# Changing an Antibody Interface Against a DUF2922 Protein

The target was a DUF2922 domain-containing protein from Bacillus piscicola, possibly a single domain of it. Its binding site comprised a helix, the loop following it, and neighboring strand and loop residues.

Target sequence: MPEKTLEMRFVNEEKRIVTIRLPSPKENITSQEVSAAMDELLTHSVFSGSASVLASKEGARIVSRAVDPIPLS

Starting antibody Fv: VH: EVQLVESGGGLVQPGGSLRLSCAASGYTLGAPILNWVRQAPGKGLEWMGWIMYVLDLIIYADSVKGRFTFSLDTSKSTAYLQMNSLRAEDTAVYYCARPRHKERTAYWGQGTLVTVSS VL: DIQMTQSPSSLSASVGDRVTITCKASQNISKKLAWYQQKPGKAPKALIYSTNKLMSGVPYRFSGSGSGTDFTLTISSLQPEDFATYYCQQYYSNPRTFGQGTKVEIK

In silico complex, binder last:
């Protein structure tokens, strides 16, 4: 199965891009759900470890990674 | 008008388990963060963690990590707090609370009392 | 973790007094600070968010100020219904943390 990661991109108060990555997002997550979740994250600073305060949403994407191993024997 | 109603509190022996419910109305569960907060008798407020169901994001405070589990049933608009391996120091009034987007503050339920004693 | 320290832990005051409660964060929390009022047997009630923004329906005698690490809640003319315990809370980062509370009592 492909590995999927939800990437949510924000602009912080220093005008820099901050990307929050969540592995294995739920199947069938909608753009409306992601946008609403990003609004909640933006409003309430729910992630620890950010060096600065998030100011706005920049964008979001699902990144899929597939690995097809090549047998060596 | 967001409303939160906690239930399921009661008396339990040390080492026991209890499941609390937080029934929500006036908004759609999933994306909004739901906090759990407790207050021991005569003490201050202690944040226990939060859940955002739509992203499967759950954060627990260290004091409850591994013993307590947050979950949601969106079909019933109800959040659950499963408490295991309860200790006397877990005696408290338990609240669920949600930040209010427009005003960026929490809506609180009325609380439910959990007493852990022999 | 960000520690929130309130001062004083308790105070006695008369109706009409000006009351000031301070809250100090162990590191910069910008303006991500809320104030709550709690009466015995009741859930906390939010008064102020974002340091100085009053919740709807909160009397104007309540005000907040500060930024960074030092914050203040002021009640300009204490009323009988204001005798309660007050908590600050940072929501800048997880874990979210509360001050230990300040009990305002009748003198």
């Amino acid at each position: 199965m492909p590995e999927k990661t939800l990437e949510m991109r924000f602009v912080n108060e220093e005008k820099r891009i901050v990307t929050i990555r969540l592995p294995s997002p739920k199947e069938n997550i909608t753009s409306q759900e992601v946008s609403a979740a990003m609004d909640e994250l933006l409003t309430h600073s729910v992630f620890s470890g950010s060096a600065s305060v998030l100011a706005s949403k920049e964008g979001a994407r699902i990144v899929s990674r597939a690995v097809d191993p090549i047998p060596l024997s | 008008e967001v409303q939160l109603v906690e239930s399921g509190g009661g008396l339990v022996q040390p080492g026991g388990s209890l499941r609390l419910s937080c029934a929500a109305s006036g908004y759609t569960l999933g994306a909004p963060i739901l906090n759990w907060v407790r207050q021991a008798p005569g003490k201050g407020l202690e944040w226990m963690g939060w859940i955002m169901y739509v992203l499967d994001l759950i954060i627990y405070a260290d004091s409850v990590k591994g013993r307590f589990t947050f979950s949601l049933d969106t079909s019933k608009s109800t959040a659950y707090l499963q408490m295991n391996s309860l200790r006397a120091e877990d005696t408290a009034v338990y609240y669920c609370a949600r930040p209010r987007h427009k005003e960026r503050t929490a809506y609180w339920g009325q609380g439910t009392l959990v007493t852990v004693s022999s | 973790d960000i520690q929130m320290t309130q001062s004083p832990s308790s105070l006695s005051a008369s109706v009409g007094d000006r009351v000031t409660i301070t809250c100090k964060a162990s590191q910069n929390i910008s303006k991500k600070l809320a104030w709550y009022q709690q009466k015995p047997g009741k859930a906390p009630k939010a008064l102020i968010y974002s340091t100085n923004k009053l919740m709807s329906g909160v009397p104007y005698r309540f005000s907040g100020s500060g930024s960074g690490t030092d914050f203040t809640l002021t009640i300009s003319s204490l009323q009988p219904e204001d005798f309660a315990t007050y908590y600050c809370q940072q929501y800048y980062s997880n874990p979210r943390t509360f001050g230990q509370g300040t009990k305002v009592e009748i003198k």

All structures and effects on binding were computed, and none was tested experimentally. Numbering is sequential along each chain; antibody residues are marked VH or VL, and unmarked residues belong to the target.

The site offered a hydrophobic patch around Leu22, Ala37 and Leu41, the acidic helix residues Glu33 and Glu40, and a loop beginning at His44. Each variant was built on the template, the best design so far, initially the starting Fv.

## 1. VL Asn52→Ser and VL Asn94→Leu

Predicted binding after these changes was weaker. VL Asn52 had made no consistent contact, whereas VL Asn94 had hydrogen-bonded to the Val46 backbone and, through its own backbone, to Ser48. Leucine's side chain cannot form hydrogen bonds, a possible cause, although the variant could not be placed reliably on the target.

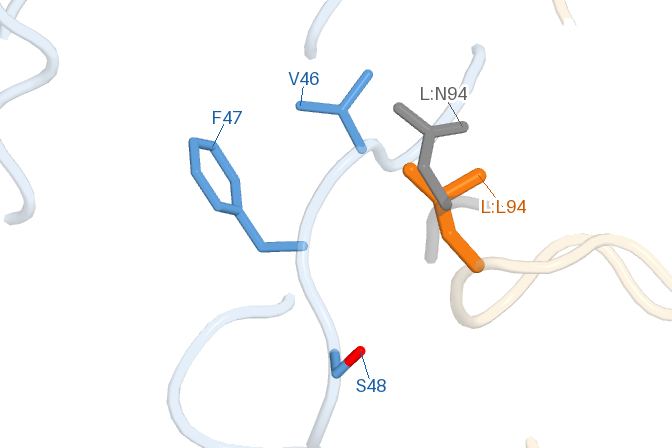
VL Asn94→Leu is shown with the old side chain gray, the new one orange, and target Val46, Phe47 and Ser48 blue. These views use one predicted model apiece and draw its polar contacts as dashes; the description keeps to bonds found in a majority of the models.

## 2. VH Leu57→Ala and VL Arg96→Ser

When this pair entered the template, modeled binding was greatly weakened. VH Leu57 had rested against Leu22 and Phe47, and VL Arg96 had hydrogen-bonded to the His44 backbone. No dependable complex emerged, but the shorter side chains may have fallen short of these partners.

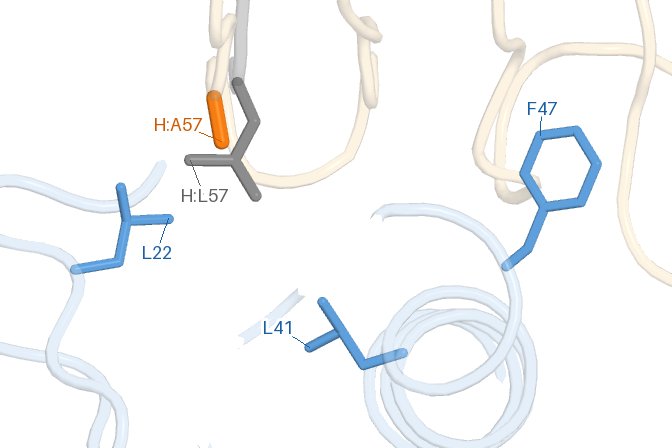
VH Leu57→Ala is shown with target Leu22, Leu41 and Phe47.

## 3. VH Leu57→Tyr and VL Arg96→Phe

Given aromatic rings at the same two positions, the model expected diminished binding. Phenylalanine could not reproduce arginine's hydrogen bond, and tyrosine may have fitted poorly beside Leu22 and Phe47. The binding geometry was too uncertain to check either idea.

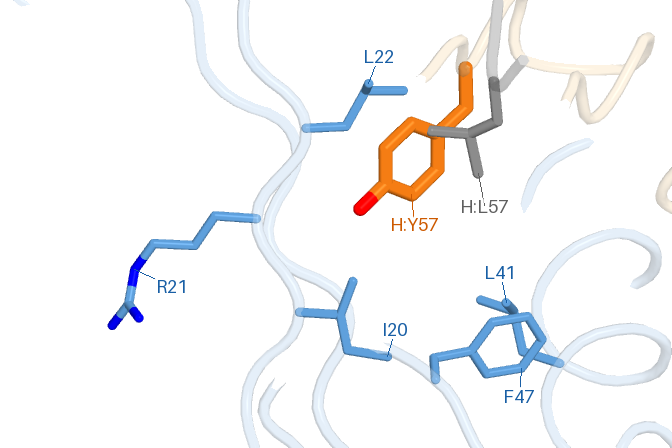
VH Leu57→Tyr is shown with target Ile20, Leu22, Leu41 and Phe47.

## 4. VH Gly30→Leu and VH Pro32→Ala

This variant was predicted to bind more strongly and became the template. VH Leu30 grazed Glu33, where glycine had made no lasting contact, while VH Ala32 lost proline's faint contact with Glu40.

Larger differences lay elsewhere. VH Arg98 gained a salt bridge to Glu40, and VH Arg100 gained hydrogen bonds to Thr43 and His44, although VL Asn94 lost its bond to Ser48. Because glycine and proline strongly influence backbone shape, replacing them may have let neighboring loops settle differently.

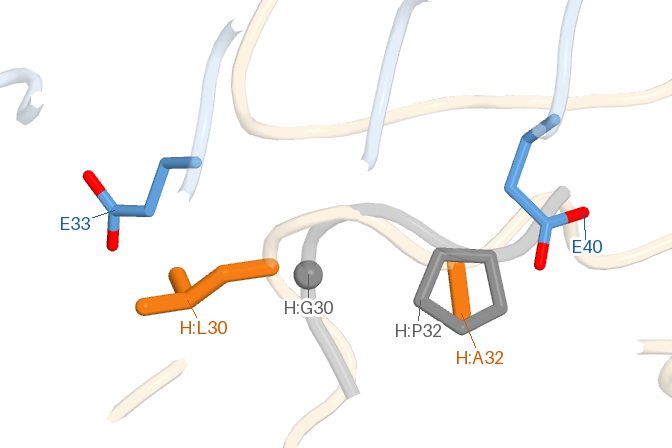
VH Gly30→Leu and VH Pro32→Ala are shown with target Glu33 and Glu40.

## 5. VH Tyr53→Leu and VH Val54→Glu

Computed binding after these changes was much weaker. VH Tyr53 had lain against Lys26, and VH Val54 against Ile29 and Glu33. The new contacts could not be established, but a carboxylate between a hydrophobic residue and another acid was plausibly unfavorable.

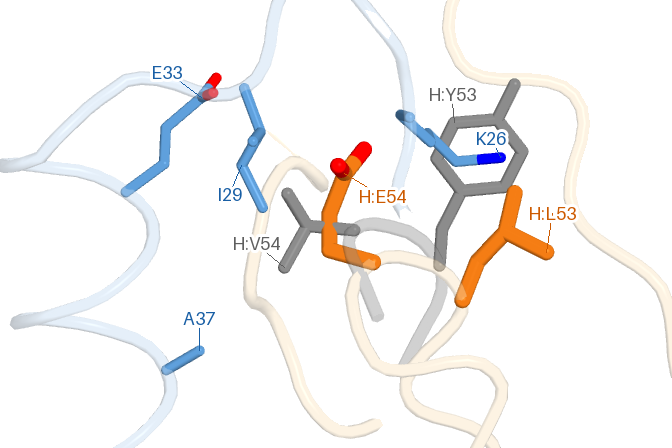
VH Tyr53→Leu and VH Val54→Glu are overlaid on the earlier design's pose, with target Lys26, Ile29 and Glu33.

## 6. VH Arg98→Asn and VH Pro99→Tyr

Introducing this pair weakened predicted binding. VH Asn98 lost the Glu40 salt bridge, and VH Tyr99 only brushed Glu40 and His44, whereas proline had packed against the histidine. VH Arg100 also lost both hydrogen bonds. New contacts elsewhere, with Thr43, His44 and Ser45, apparently did not compensate.

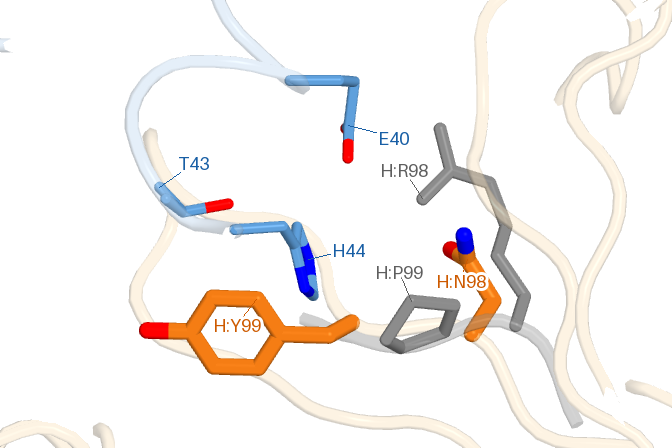
VH Arg98→Asn and VH Pro99→Tyr are shown with target Glu40, Thr43 and His44.

## 7. VH Leu57→Tyr and VL Arg96→Val

Given these changes, the model expected diminished binding. VH Tyr57 kept Leu22 but exchanged Phe47 for Ile20, while VL Val96 packed against Phe47 in place of arginine's bond to His44. The antibody shifted, gaining some hydrophobic contacts but losing others at Lys26, Ile29 and Val46. The new packing seemed a poor trade for the old.

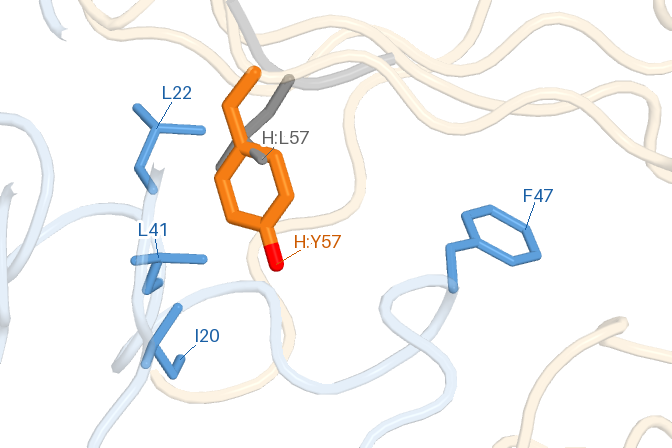
VH Leu57→Tyr is shown with target Ile20, Leu22, Leu41 and Phe47.

## 8. VH Val54→Thr and VH Pro99→Tyr

This variant was predicted to bind less strongly. The more polar VH Thr54 kept Glu33 but traded Ile29 for Ala37, and VH Tyr99 scarcely reached His44. As in variant 6, VH Arg100 lost its hydrogen bonds, suggesting that the adjacent tyrosine disturbed this loop.

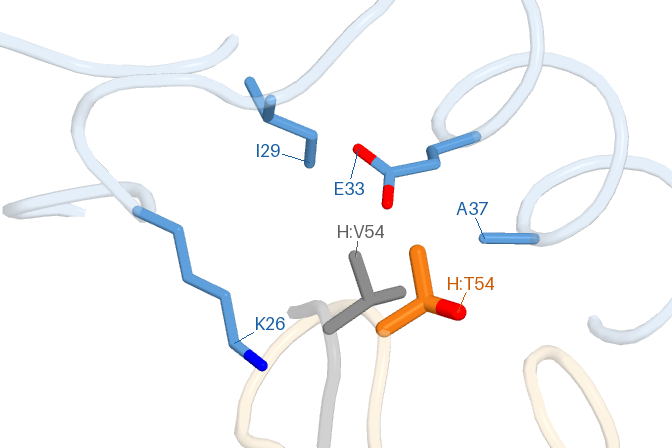
VH Val54→Thr is shown with target Ile29, Glu33 and Ala37.

## 9. VH Ala31→Val and VH Met52→Leu

Predicted binding after these changes was stronger, and both were kept. Where alanine had skimmed the helix, VH Val31 packed against Glu33 and Ala36. VH Leu52 retained methionine's contacts with Ala37 and Leu41, though not Glu40. The branched side chains may have fitted the helix well enough to offset the contacts that VL Tyr92 lost with Ser50.

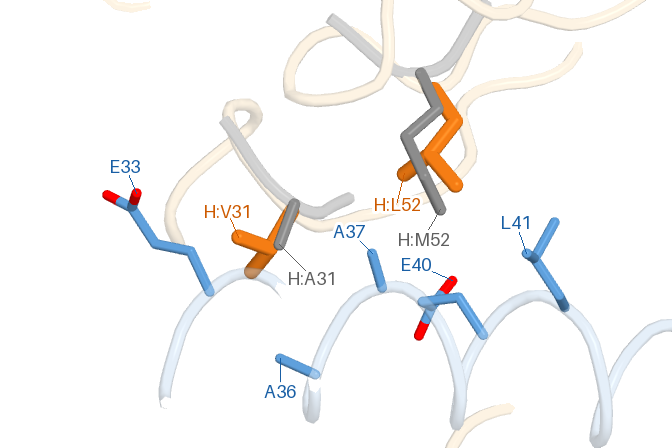
VH Ala31→Val and VH Met52→Leu are shown with target Glu33, Ala36, Ala37 and Leu41.

## 10. VH Ile33→Val and VL Arg96→Tyr

When this pair was introduced, modeled binding improved, giving a new template. VH Val33 preserved isoleucine's backbone hydrogen bond to Glu40 and its packing against Glu40 and His44. VL Tyr96 bonded to the backbone of Ser45 instead of His44. Nearby, VL Tyr92 gained bonds to Ser45 and Ala51, while VL Asn94 lost its bond to Val46. This rearranged network may have suited the target loop better, though neither change was tested alone.

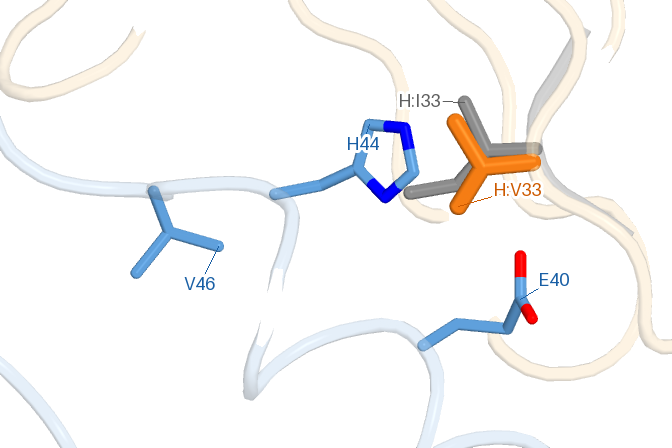
VH Ile33→Val is shown with target Glu40, His44 and Val46.

## 11. VH Pro99→Met and VH His101→Tyr

Given these changes, the model expected improved binding, and both were carried forward. VH Met99 replaced proline's packing with a backbone hydrogen bond to His44, perhaps because removing the ring freed the backbone and supplied an amide hydrogen. VH Tyr101 rested against Thr43, whereas histidine had lacked a stable partner in the template.

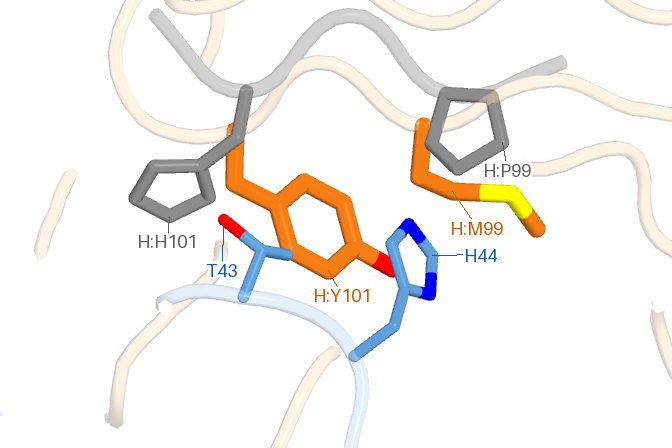
VH Pro99→Met and VH His101→Tyr are shown with target Thr43 and His44.

## 12. VH Val31→Ile and VL Tyr91→Phe

This variant was predicted to bind far less strongly. The direct contacts did not explain it: VH Ile31 still met Glu33 and Ala36, and VL Phe91 still grazed Thr43 and Ser45. However, VH Met99 lost its bond to His44, and VL Tyr92 its bonds to Ser45 and Ala51. The added carbon or missing hydroxyl may have acted indirectly.

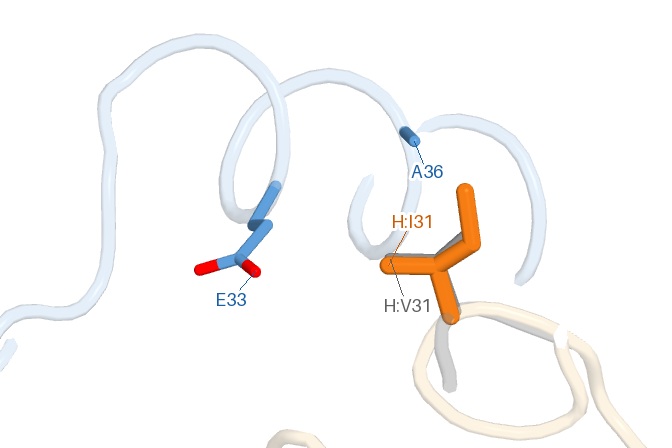
VH Val31→Ile is shown with target Glu33 and Ala36.

## 13. VH Asn35→Arg and VL Tyr91→Asn

Computed binding after these changes was much weaker. Both original residues had touched the target only lightly. VH Arg35 now formed a salt bridge with Glu40 and a hydrogen bond to His44, while VL Asn91 met His44 and bonded backbone to backbone with Ser45. Yet VH Met99, VL Lys32 and VL Tyr92 lost contacts with His44, Val53 and Ala51, respectively. The local gains apparently came at the expense of the surrounding interface.

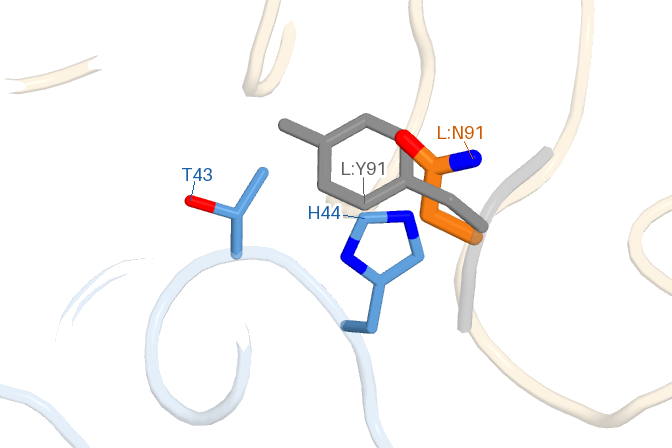
VL Tyr91→Asn is shown with target Thr43 and His44, with the old binder overlaid on the new pose.

## 14. VH Asn35→Asp and VL Ser93→Asp

Introducing these aspartates weakened predicted binding. VH Asp35 turned a faint His44 contact into a hydrogen bond, while VL Asp93 exchanged serine's bonds to the Phe47 and Gly49 backbones for a bond and packing with Ser48. Other contacts with Thr43, His44 and Ala51 disappeared. A small hydroxyl, able to donate a hydrogen bond, may have suited this loop better than a carboxylate.

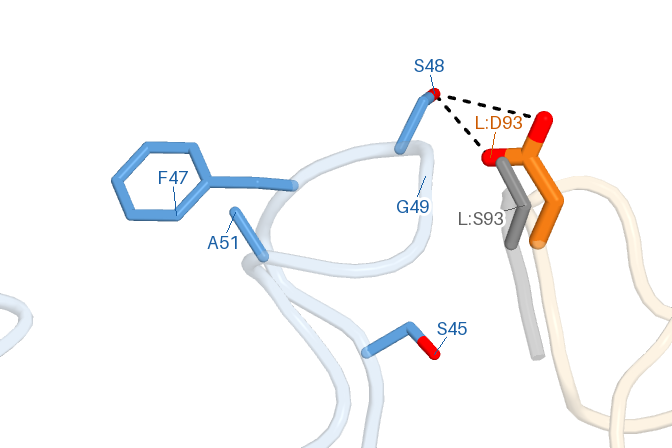
VL Ser93→Asp is shown with target Phe47, Ser48 and Gly49.

## 15. VH Leu30→Ile and VH Ile59→Tyr

Given this pair, the model expected essentially unaltered binding, so the template stayed. VH Tyr59 kept the packing against Val46 and added a bond to its backbone, but VH Ile30 loosened against Glu33 and VH Trp50 lost Val46. Gains and losses may have canceled.

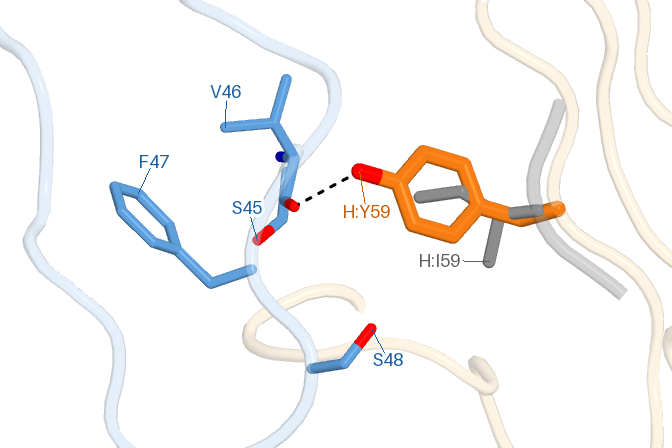
VH Ile59→Tyr is shown with target Ser45, Val46, Phe47 and Ser48.

## 16. VH Arg98→His and VL Ser93→Asp

This variant was predicted to bind less strongly. VH His98, shorter than arginine and usually neutral, only grazed Glu40, and VL Asp93 again gave up the Phe47 and Gly49 bonds to lie against Ser48. Losing the salt bridge, the loop bonds or both could have been responsible.

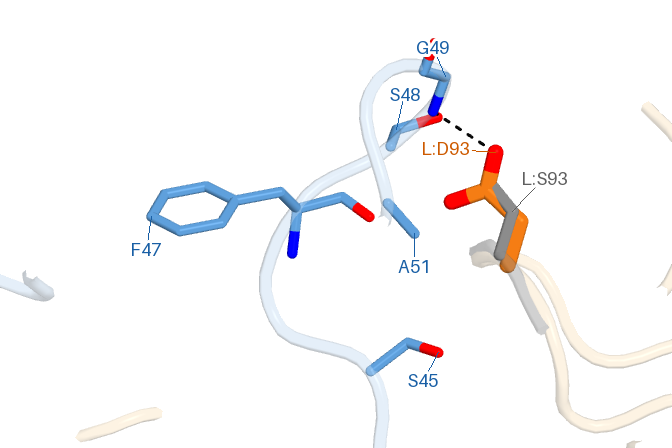
VL Ser93→Asp is shown with target Phe47, Ser48 and Gly49.

## The resulting design

Variant 11 was best overall, with predicted binding far stronger than that of the starting Fv. It combined the changes from variants 4, 9, 10 and 11.

Final sequence: VH: EVQLVESGGGLVQPGGSLRLSCAASGYTLLVAVLNWVRQAPGKGLEWMGWILYVLDLIIYADSVKGRFTFSLDTSKSTAYLQMNSLRAEDTAVYYCARMRYKERTAYWGQGTLVTVSS VL: DIQMTQSPSSLSASVGDRVTITCKASQNISKKLAWYQQKPGKAPKALIYSTNKLMSGVPYRFSGSGSGTDFTLTISSLQPEDFATYYCQQYYSNPYTFGQGTKVEIK

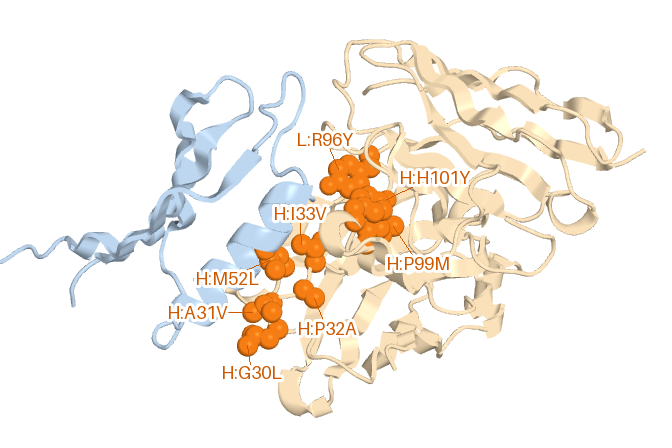
The final complex is shown with the target pale blue, the binder pale orange, and side chains differing from the start as orange spheres.

## What this target wanted from a binder

Along the helix and strands, the predictions favored moderately sized aliphatic side chains: leucine at VH 30, 52, 55 and 57, and valine at VH 31, 33 and 54. Complementary charges accompanied this packing, with VH Arg98 facing Glu40 and VH Asp56 facing Lys26.

Along the target loop, they favored hydrogen bonding through the VH Met99 backbone and the neutral polar residues VL Tyr92, VL Ser93, VL Asn94 and VL Tyr96. The rings of VH Trp50 and VH Tyr101 added packing nearby.

The predictions disfavored variants that removed VH Arg98 or VL Tyr91, or that carried charge at VH 35, polar residues at VH 54, alanine or tyrosine at VH 57, tyrosine at VH 99, or aspartate at VL 93. Because changes came in pairs, each preference remained an inference, but added contacts generally failed to help when existing bonds to His44 and the loop beyond it were lost without adequate replacement.